Nanobody recognition of bacterial ribosomal protein bS6

The target was the bacterial small ribosomal subunit protein bS6.

Target sequence: MRKYELMLILNPELGDAGAATLLAEVKTELEAVGTKIDKEDIWGVKDLAYKINNSKTGYYVLFNLSLEKGDFFAVTNHFNLKKDIWRNMFVRLED

Starting nanobody, numbered sequentially along the chain: EVQLVESGGGLVQAGGSLRLSCVASGIDVDLVYMAWYRQPPGNERDWVATIFGDYIRYADSVKGRFTVSRDNAKNTLYLQMNSLEPEDTATYYCWDFEHRIWGQGTLVTVSS

Predicted structure:
Amino acid sequence: MRKYELMLILNPELGDAGAATLLAEVKTELEAVGTKIDKEDIWGVKDLAYKINNSKTGYYVLFNLSLEKGDFFAVTNHFNLKKDIWRNMFVRLED
Amino acid sequence: EVQLVESGGGLVQAGGSLRLSCVASGIDVDLVYMAWYRQPPGNERDWVATIFGDYIRYADSVKGRFTVSRDNAKNTLYLQMNSLEPEDTATYYCWDFEHRIWGQGTLVTVSS
Repeated sequence: MRKYELMLILNPELGDAGAATLLAEVKTELEAVGTKIDKEDIWGVKDLAYKINNSKTGYYVLFNLSLEKGDFFAVTNHFNLKKDIWRNMFVRLED
Repeated sequence: EVQLVESGGGLVQAGGSLRLSCVASGIDVDLVYMAWYRQPPGNERDWVATIFGDYIRYADSVKGRFTVSRDNAKNTLYLQMNSLEPEDTATYYCWDFEHRIWGQGTLVTVSS
């Protein structure tokens, strides 16, 4: 299995409840393409290096993922269309 | 305008050490999700290490030998490479995941 990290920056105005709802959608989409979620690490609201959507903060979540076959291109495209997912950043780690 | 400039590469004998620098402008290196990658001659770029704030993770092939650090006053990311082996020969790049930008790279050659 290939190992990945996924860092998400979500709209901090969602609050914890709104973020949890959006993350449930994210996890469903990851699992639908065969992704095993090894860890979910919610970092919460943190300072941004520069403004996103006129905000100096974002809601950070880190996932550790495993994927047997394929890639995240389709998932990335779908996440890019979600207005409350401000950034999604996949890193392929050493196998 | 984000720019990344790597430096510090060169020729070193096996067992030696080098420190690479990645000087950033247009971002704060402390608050951006960044990585070091390397590209051995004739091969694809391989992940070396990831850094975001205090979160640091290394590839198994470099763990214990390489250390990532930063100097916020100089807005610079470092890669300290110890116990270098010929297999570490590559062009080393820093990468900004948010802006999807590479530096120019710095060549490290490790001779036996």

All structures and effects on binding described here were predicted by computation, not measured.

1. With Y33->H in the binder's CDR1, the modelled interface deteriorated relative to the starting design, the first baseline. The change exchanged a phenol for a smaller, more polar imidazole. Neither design could be placed reliably on the target, so no contact explained the difference.

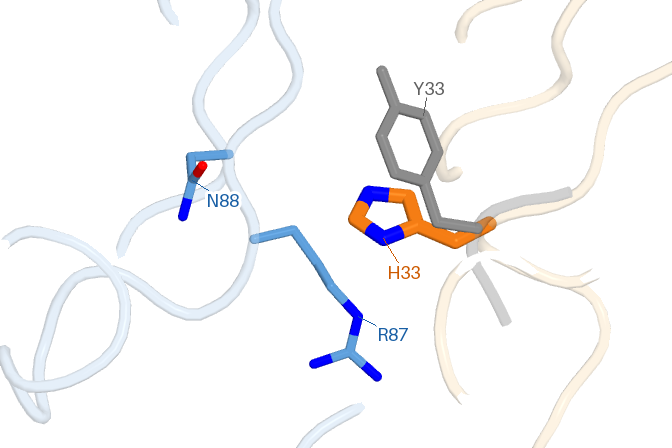
Y33->H near target R87 and N88, with the old binder laid onto the new pose, the old side chain gray, the new one orange and target residues blue. Each close-up shows one of several predicted models, with close polar atoms joined by dashes; the discussion ignores those that don't recur across predictions.

2. Y33->S + Y55->K also made the modelled interface deteriorate. Two aromatic rings gave way to a small hydroxyl side chain in CDR1 and a flexible cation in CDR2. The binding geometry remained uncertain, leaving the cause unknown, and the starting design stayed as the baseline.

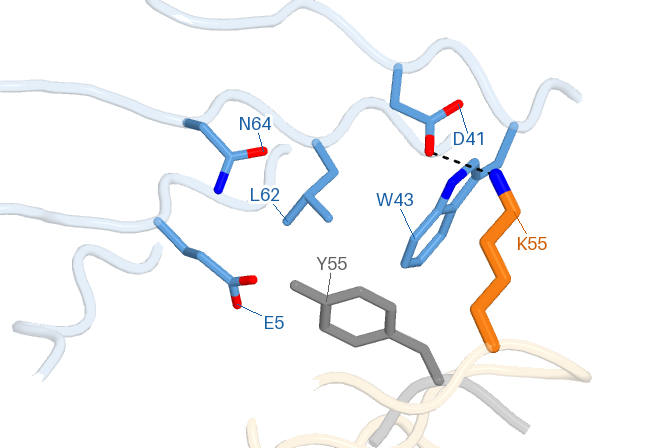
Y55->K with target E5, D41, W43, L62 and N64.

3. F52->L + E98->D improved the modelled interface and became the baseline. A defined binding arrangement emerged, with L52 in CDR2 lying against target W43 and Y60, and D98 in CDR3 against target Y50. Leucine plausibly suited that aromatic patch as a compact nonpolar partner, although the contributions of the two changes could not be separated.

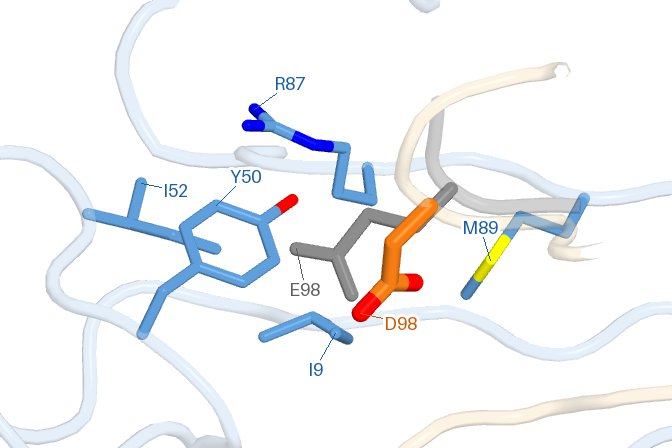
E98->D with target I9, Y50, I52, R87 and M89.

4. After V32->W in CDR1, the modelled interface deteriorated sharply. Valine had rested against target A49, whereas the variant had no dependable placement. The much larger indole may have been hard to accommodate among the loop residues of this particular baseline, which kept its valine.

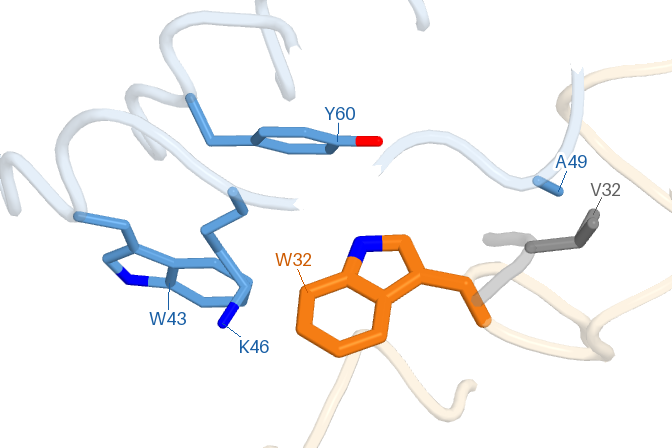
V32->W, laid onto the earlier design's pose, near target W43, K46, A49 and Y60.

5. F97->Y in CDR3 caused the modelled interface to deteriorate and was dropped. Phenylalanine had lain against target M89 and V91, nonpolar side chains on the same strand. Adding a hydroxyl left the binder's position uncertain, suggesting that this patch tolerated extra length or polarity poorly.

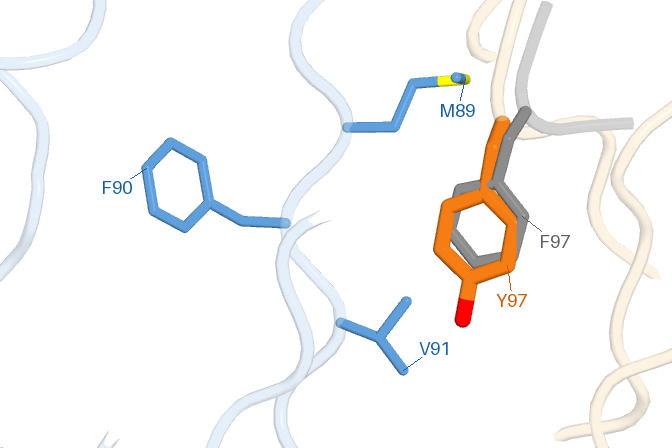
F97->Y beside target M89, F90 and V91.

6. With F97->V, the modelled interface improved greatly, giving a new baseline. Valine reached the same target residues as phenylalanine, M89 and V91, and the contact differences appeared elsewhere. Binder framework residue Y37 gained a hydrogen bond to the backbone of target R92, and binder L52 reached target M7. Binder W47 traded contact with target V91 for E94, while the backbone of binder S61 lost its hydrogen bond to that glutamate. The smaller side chain probably let the framework settle more favorably against the strand.

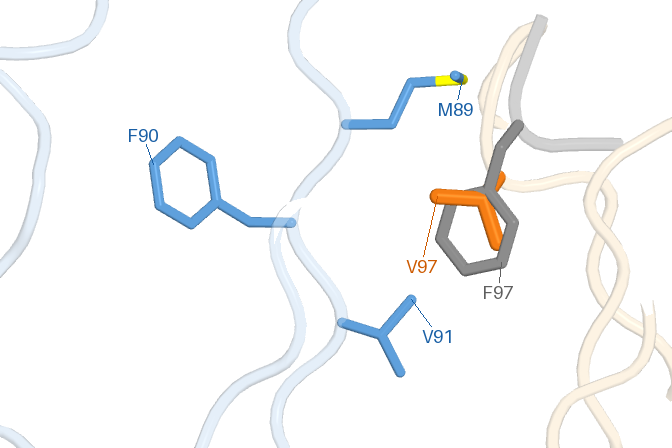
F97->V beside target M89, F90 and V91.

7. Y33->L + V97->L led to a large deterioration of the modelled interface and was discarded. Binder Y33 had hydrogen-bonded to target E5 while touching M7, M89 and V91, the last two shared with binder V97. The variant could not be positioned with confidence. Leucine lacked the hydroxyl at 33 and added bulk at 97, and either could have been responsible.

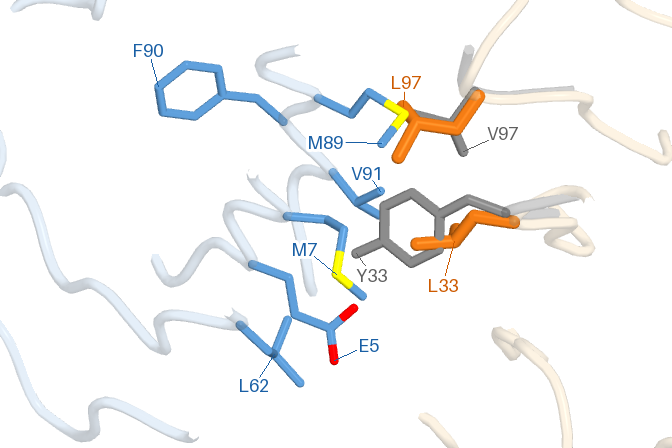
Y33->L + V97->L, laid onto the earlier design's pose, with target E5, M7, M89 and V91.

8. The combination L31->I + Y55->F + D98->L made the modelled interface deteriorate severely. In the baseline, binder L31 touched target L48 and A49, binder Y55 hydrogen-bonded to target E5, and binder D98 formed a hydrogen bond with target Y50 and a salt bridge with target R87. The variant had no reliable binding arrangement and was not kept. Removing polar groups from two loops was a likely cause, although the altered branching at 31 may also have mattered.

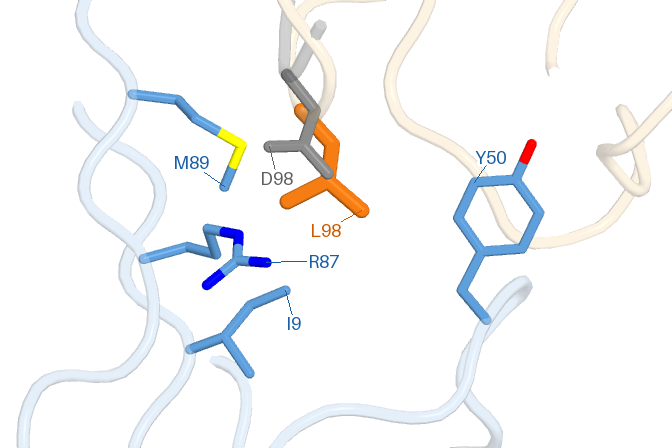
D98->L with target I9, Y50, R87 and M89.

9. Under L31->N alone, the modelled interface deteriorated greatly. Leucine's contacts with target L48 and A49 disappeared, asparagine found no consistent partner, and the binder shifted on the target. A polar amide was presumably a poor match for this nonpolar stretch of loop, and the baseline retained L31.

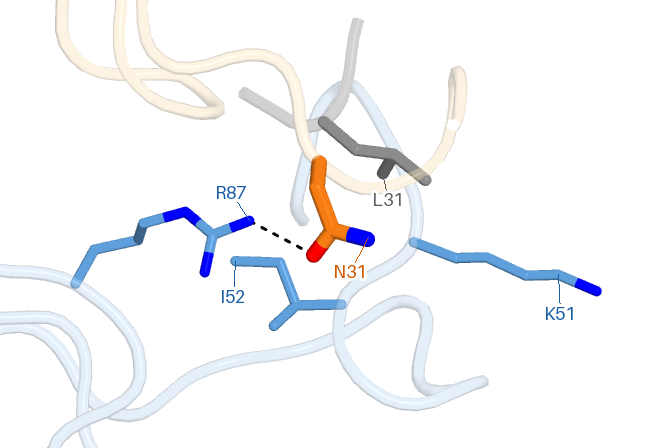
L31->N near target K51, I52 and R87, with the old binder laid onto the new pose.

10. Y55->R + A59->S, both in CDR2, brought a steep deterioration of the modelled interface and were rejected. Arginine replaced tyrosine's hydrogen bond to target E5 with a salt bridge and still lay against target W43 and L62. Serine only grazed target E94, which alanine had contacted more fully. Binder D98 gained packing against target R87, but binder R57 lost its hydrogen bond to target N64. A second arginine so close may have disturbed R57, though neither change was tested alone.

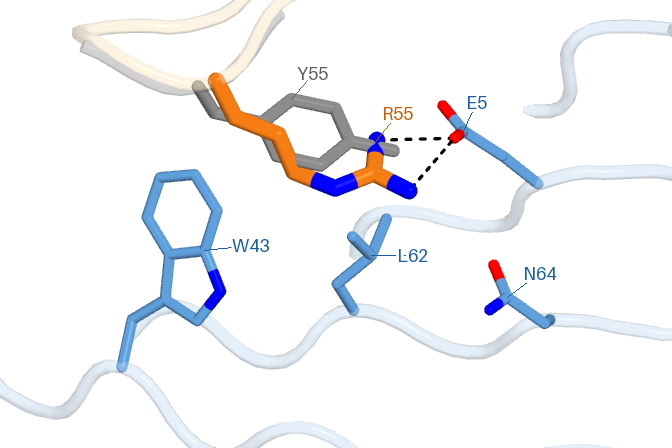
Y55->R with target E5, W43, L62 and N64.

11. With L52->F + V97->L, the modelled interface deteriorated markedly, and the baseline stood. Phenylalanine kept contact with target W43 and Y60 but lost M7, while the new leucine still met target M89 and V91. The hydrogen bond from binder Y37 to target R92 vanished, as did the contact between binder W47 and target E94. These losses undid the gains of variant 6, consistent with larger side chains hindering the framework's fit.

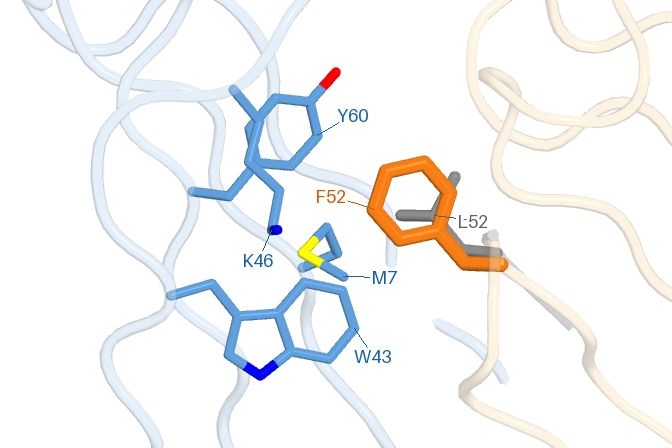
L52->F with target M7, W43, K46 and Y60.

12. D98->F made the modelled interface deteriorate and was not retained. The ring spread across target I9, Y50, I52, R87 and M89, but sacrificed aspartate's hydrogen bond to Y50 and salt bridge with R87. Binder L31 also lost target L48, and binder L52 lost target M7. Broader packing apparently could not make up for a well-paired carboxylate.

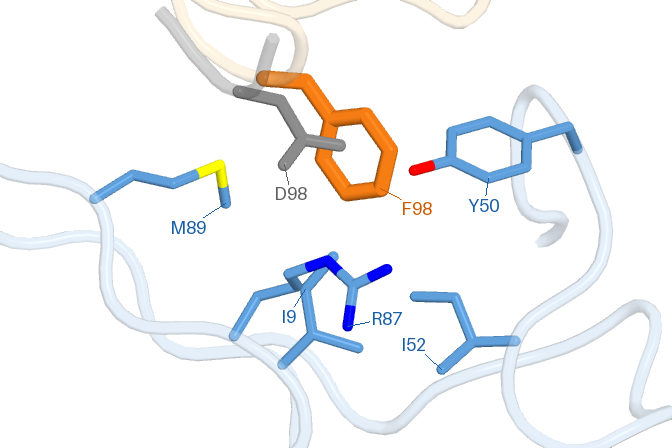
D98->F with target I9, Y50, I52, R87 and M89.

13. L31->I + V32->P + Y33->T produced a severe deterioration of the modelled interface, leaving the baseline unchanged. This CDR1 segment had spanned target L48 and A49 in the loop and E5, M7, M89 and V91 in the strands. No trustworthy placement remained. Threonine's short reach or proline's constraint on the backbone could have contributed, but the effects were inseparable.

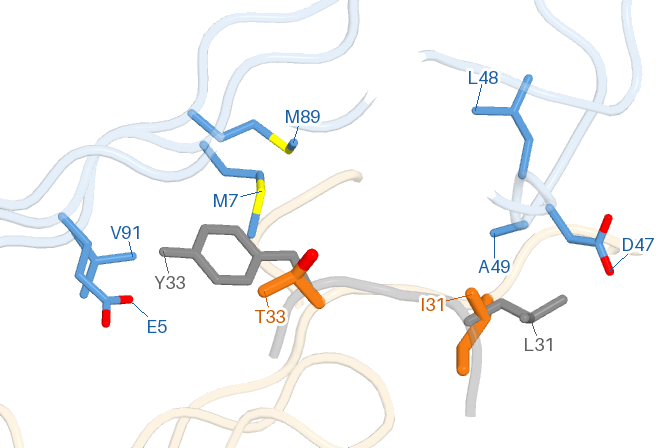
L31->I + Y33->T, laid onto the earlier design's pose, near target E5, M7, L48, A49, M89 and V91.

14. With L31->V + V32->W + D98->E, the modelled interface improved greatly, and all three changes entered the baseline. Binder V31 kept target A49 but gave up L48. Tryptophan lay against target A49 and Y50, where valine had only brushed A49, and glutamate preserved the hydrogen bond to target Y50 and the salt bridge with R87. The gain came despite binder L52 losing target M7 and Y60, and binder H99 losing target Y50. Since V32->W alone had been harmful in variant 4, its fit probably depended on context, perhaps the smaller residues now at 31 and 97 or the longer acid at 98.

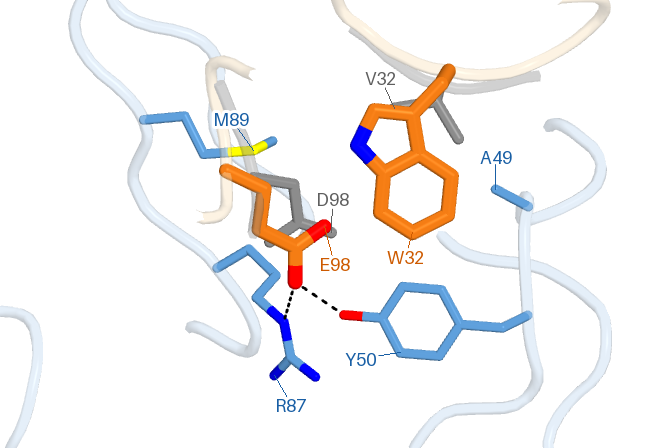
D98->E + V32->W with target A49, Y50, R87 and M89.

15. R57->F + V97->Y + E98->W caused the modelled interface to deteriorate sharply and was set aside. Binder R57 had formed a salt bridge with target E5 and a hydrogen bond with N64, binder V97 had touched target V91, and binder E98 had paired with target R87 and Y50. With aromatic rings at all three sites, the binder's position became uncertain, plausibly through both lost charge pairing and crowding.

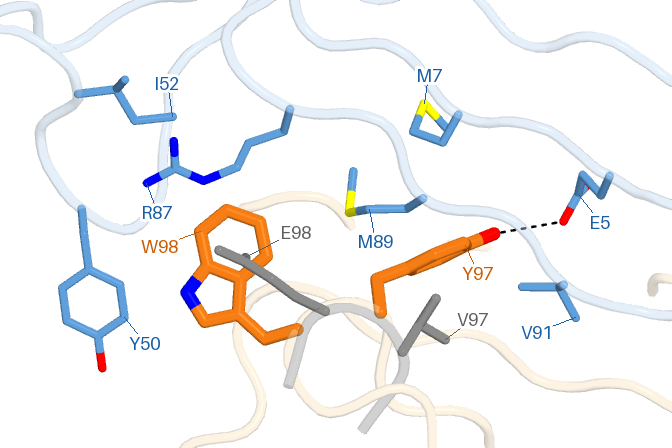
E98->W + V97->Y near target Y50, I52, R87, M89 and V91.

16. After A59->I, the modelled interface deteriorated greatly, so alanine stayed. Isoleucine pressed against target E94, which alanine only skimmed in this baseline. Binder L52 gained target M7 and V91, and binder Y33 gained target Y50. However, Y33 lost its hydrogen bond to target E5 and its contact with M7, and binder V31 lost target A49. Bulk at 59 seemed to displace CDR1 from its former partners.

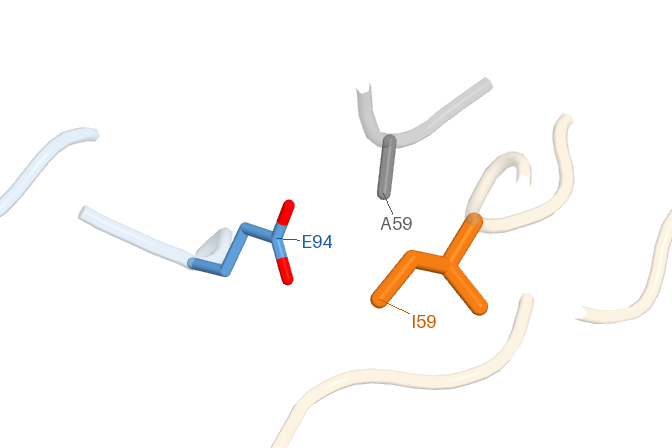
A59->I beside target E94.

17. T50->A in CDR2 resulted in a large deterioration of the modelled interface and was not adopted. Threonine had made only glancing contact with target E5, V91 and L93, yet without it the binder could not be placed reliably. Those contacts did not explain so large an effect. The threonine may instead have supported neighboring binder side chains.

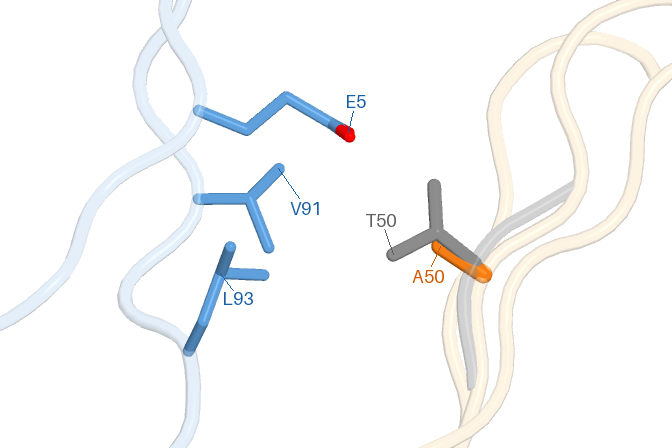
T50->A, laid onto the earlier design's pose, near target E5, V91 and L93.

The best design overall was variant 14, whose modelled interface was confidently predicted and greatly improved over the start. It carried L31->V + V32->W + F52->L + F97->V, with position 98 back at its original glutamate.

Final sequence: EVQLVESGGGLVQAGGSLRLSCVASGIDVDVWYMAWYRQPPGNERDWVATILGDYIRYADSVKGRFTVSRDNAKNTLYLQMNSLEPEDTATYYCWDVEHRIWGQGTLVTVSS

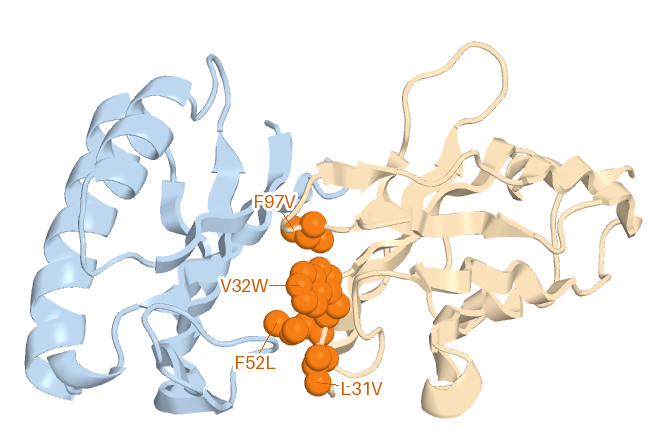
The whole final complex, with the target pale blue, the binder pale orange and the side chains that differ from the start as orange spheres.

The predictions favored a binder that covered the nonpolar side chains of the bS6 strands while pairing with the nearby charges. Target E5 was met by binder Y33, Y55 and R57. The tyrosines supplied both hydrogen bonds and packing, Y33 against target M7, M89 and V91, and Y55 against target W43 and L62. An acid at binder position 98, either aspartate or glutamate, suited target R87 and Y50.

Compact nonpolar residues were favored at binder position 97, where valine met target V91, and less certainly at 52, where leucine met target W43. The target loop at A49 and Y50 accepted binder W32 in the company of V31, V97 and E98. The framework also took part: Y37 bonded to the backbone of target R92, W47 lay against target L93 and E94, and the backbone of binder D60 bonded to E94 despite their like charges.

The predictions disfavored bulk at binder positions 59 and 97, a polar amide at 31, trimming T50 to alanine, and trading the acid at 98 for a hydrophobic side chain. Every variant that replaced binder Y33, Y55 or R57 also fared worse, although most carried other changes. Extra packing did not improve the modelled interface when it cost a polar link to target E5 or R87.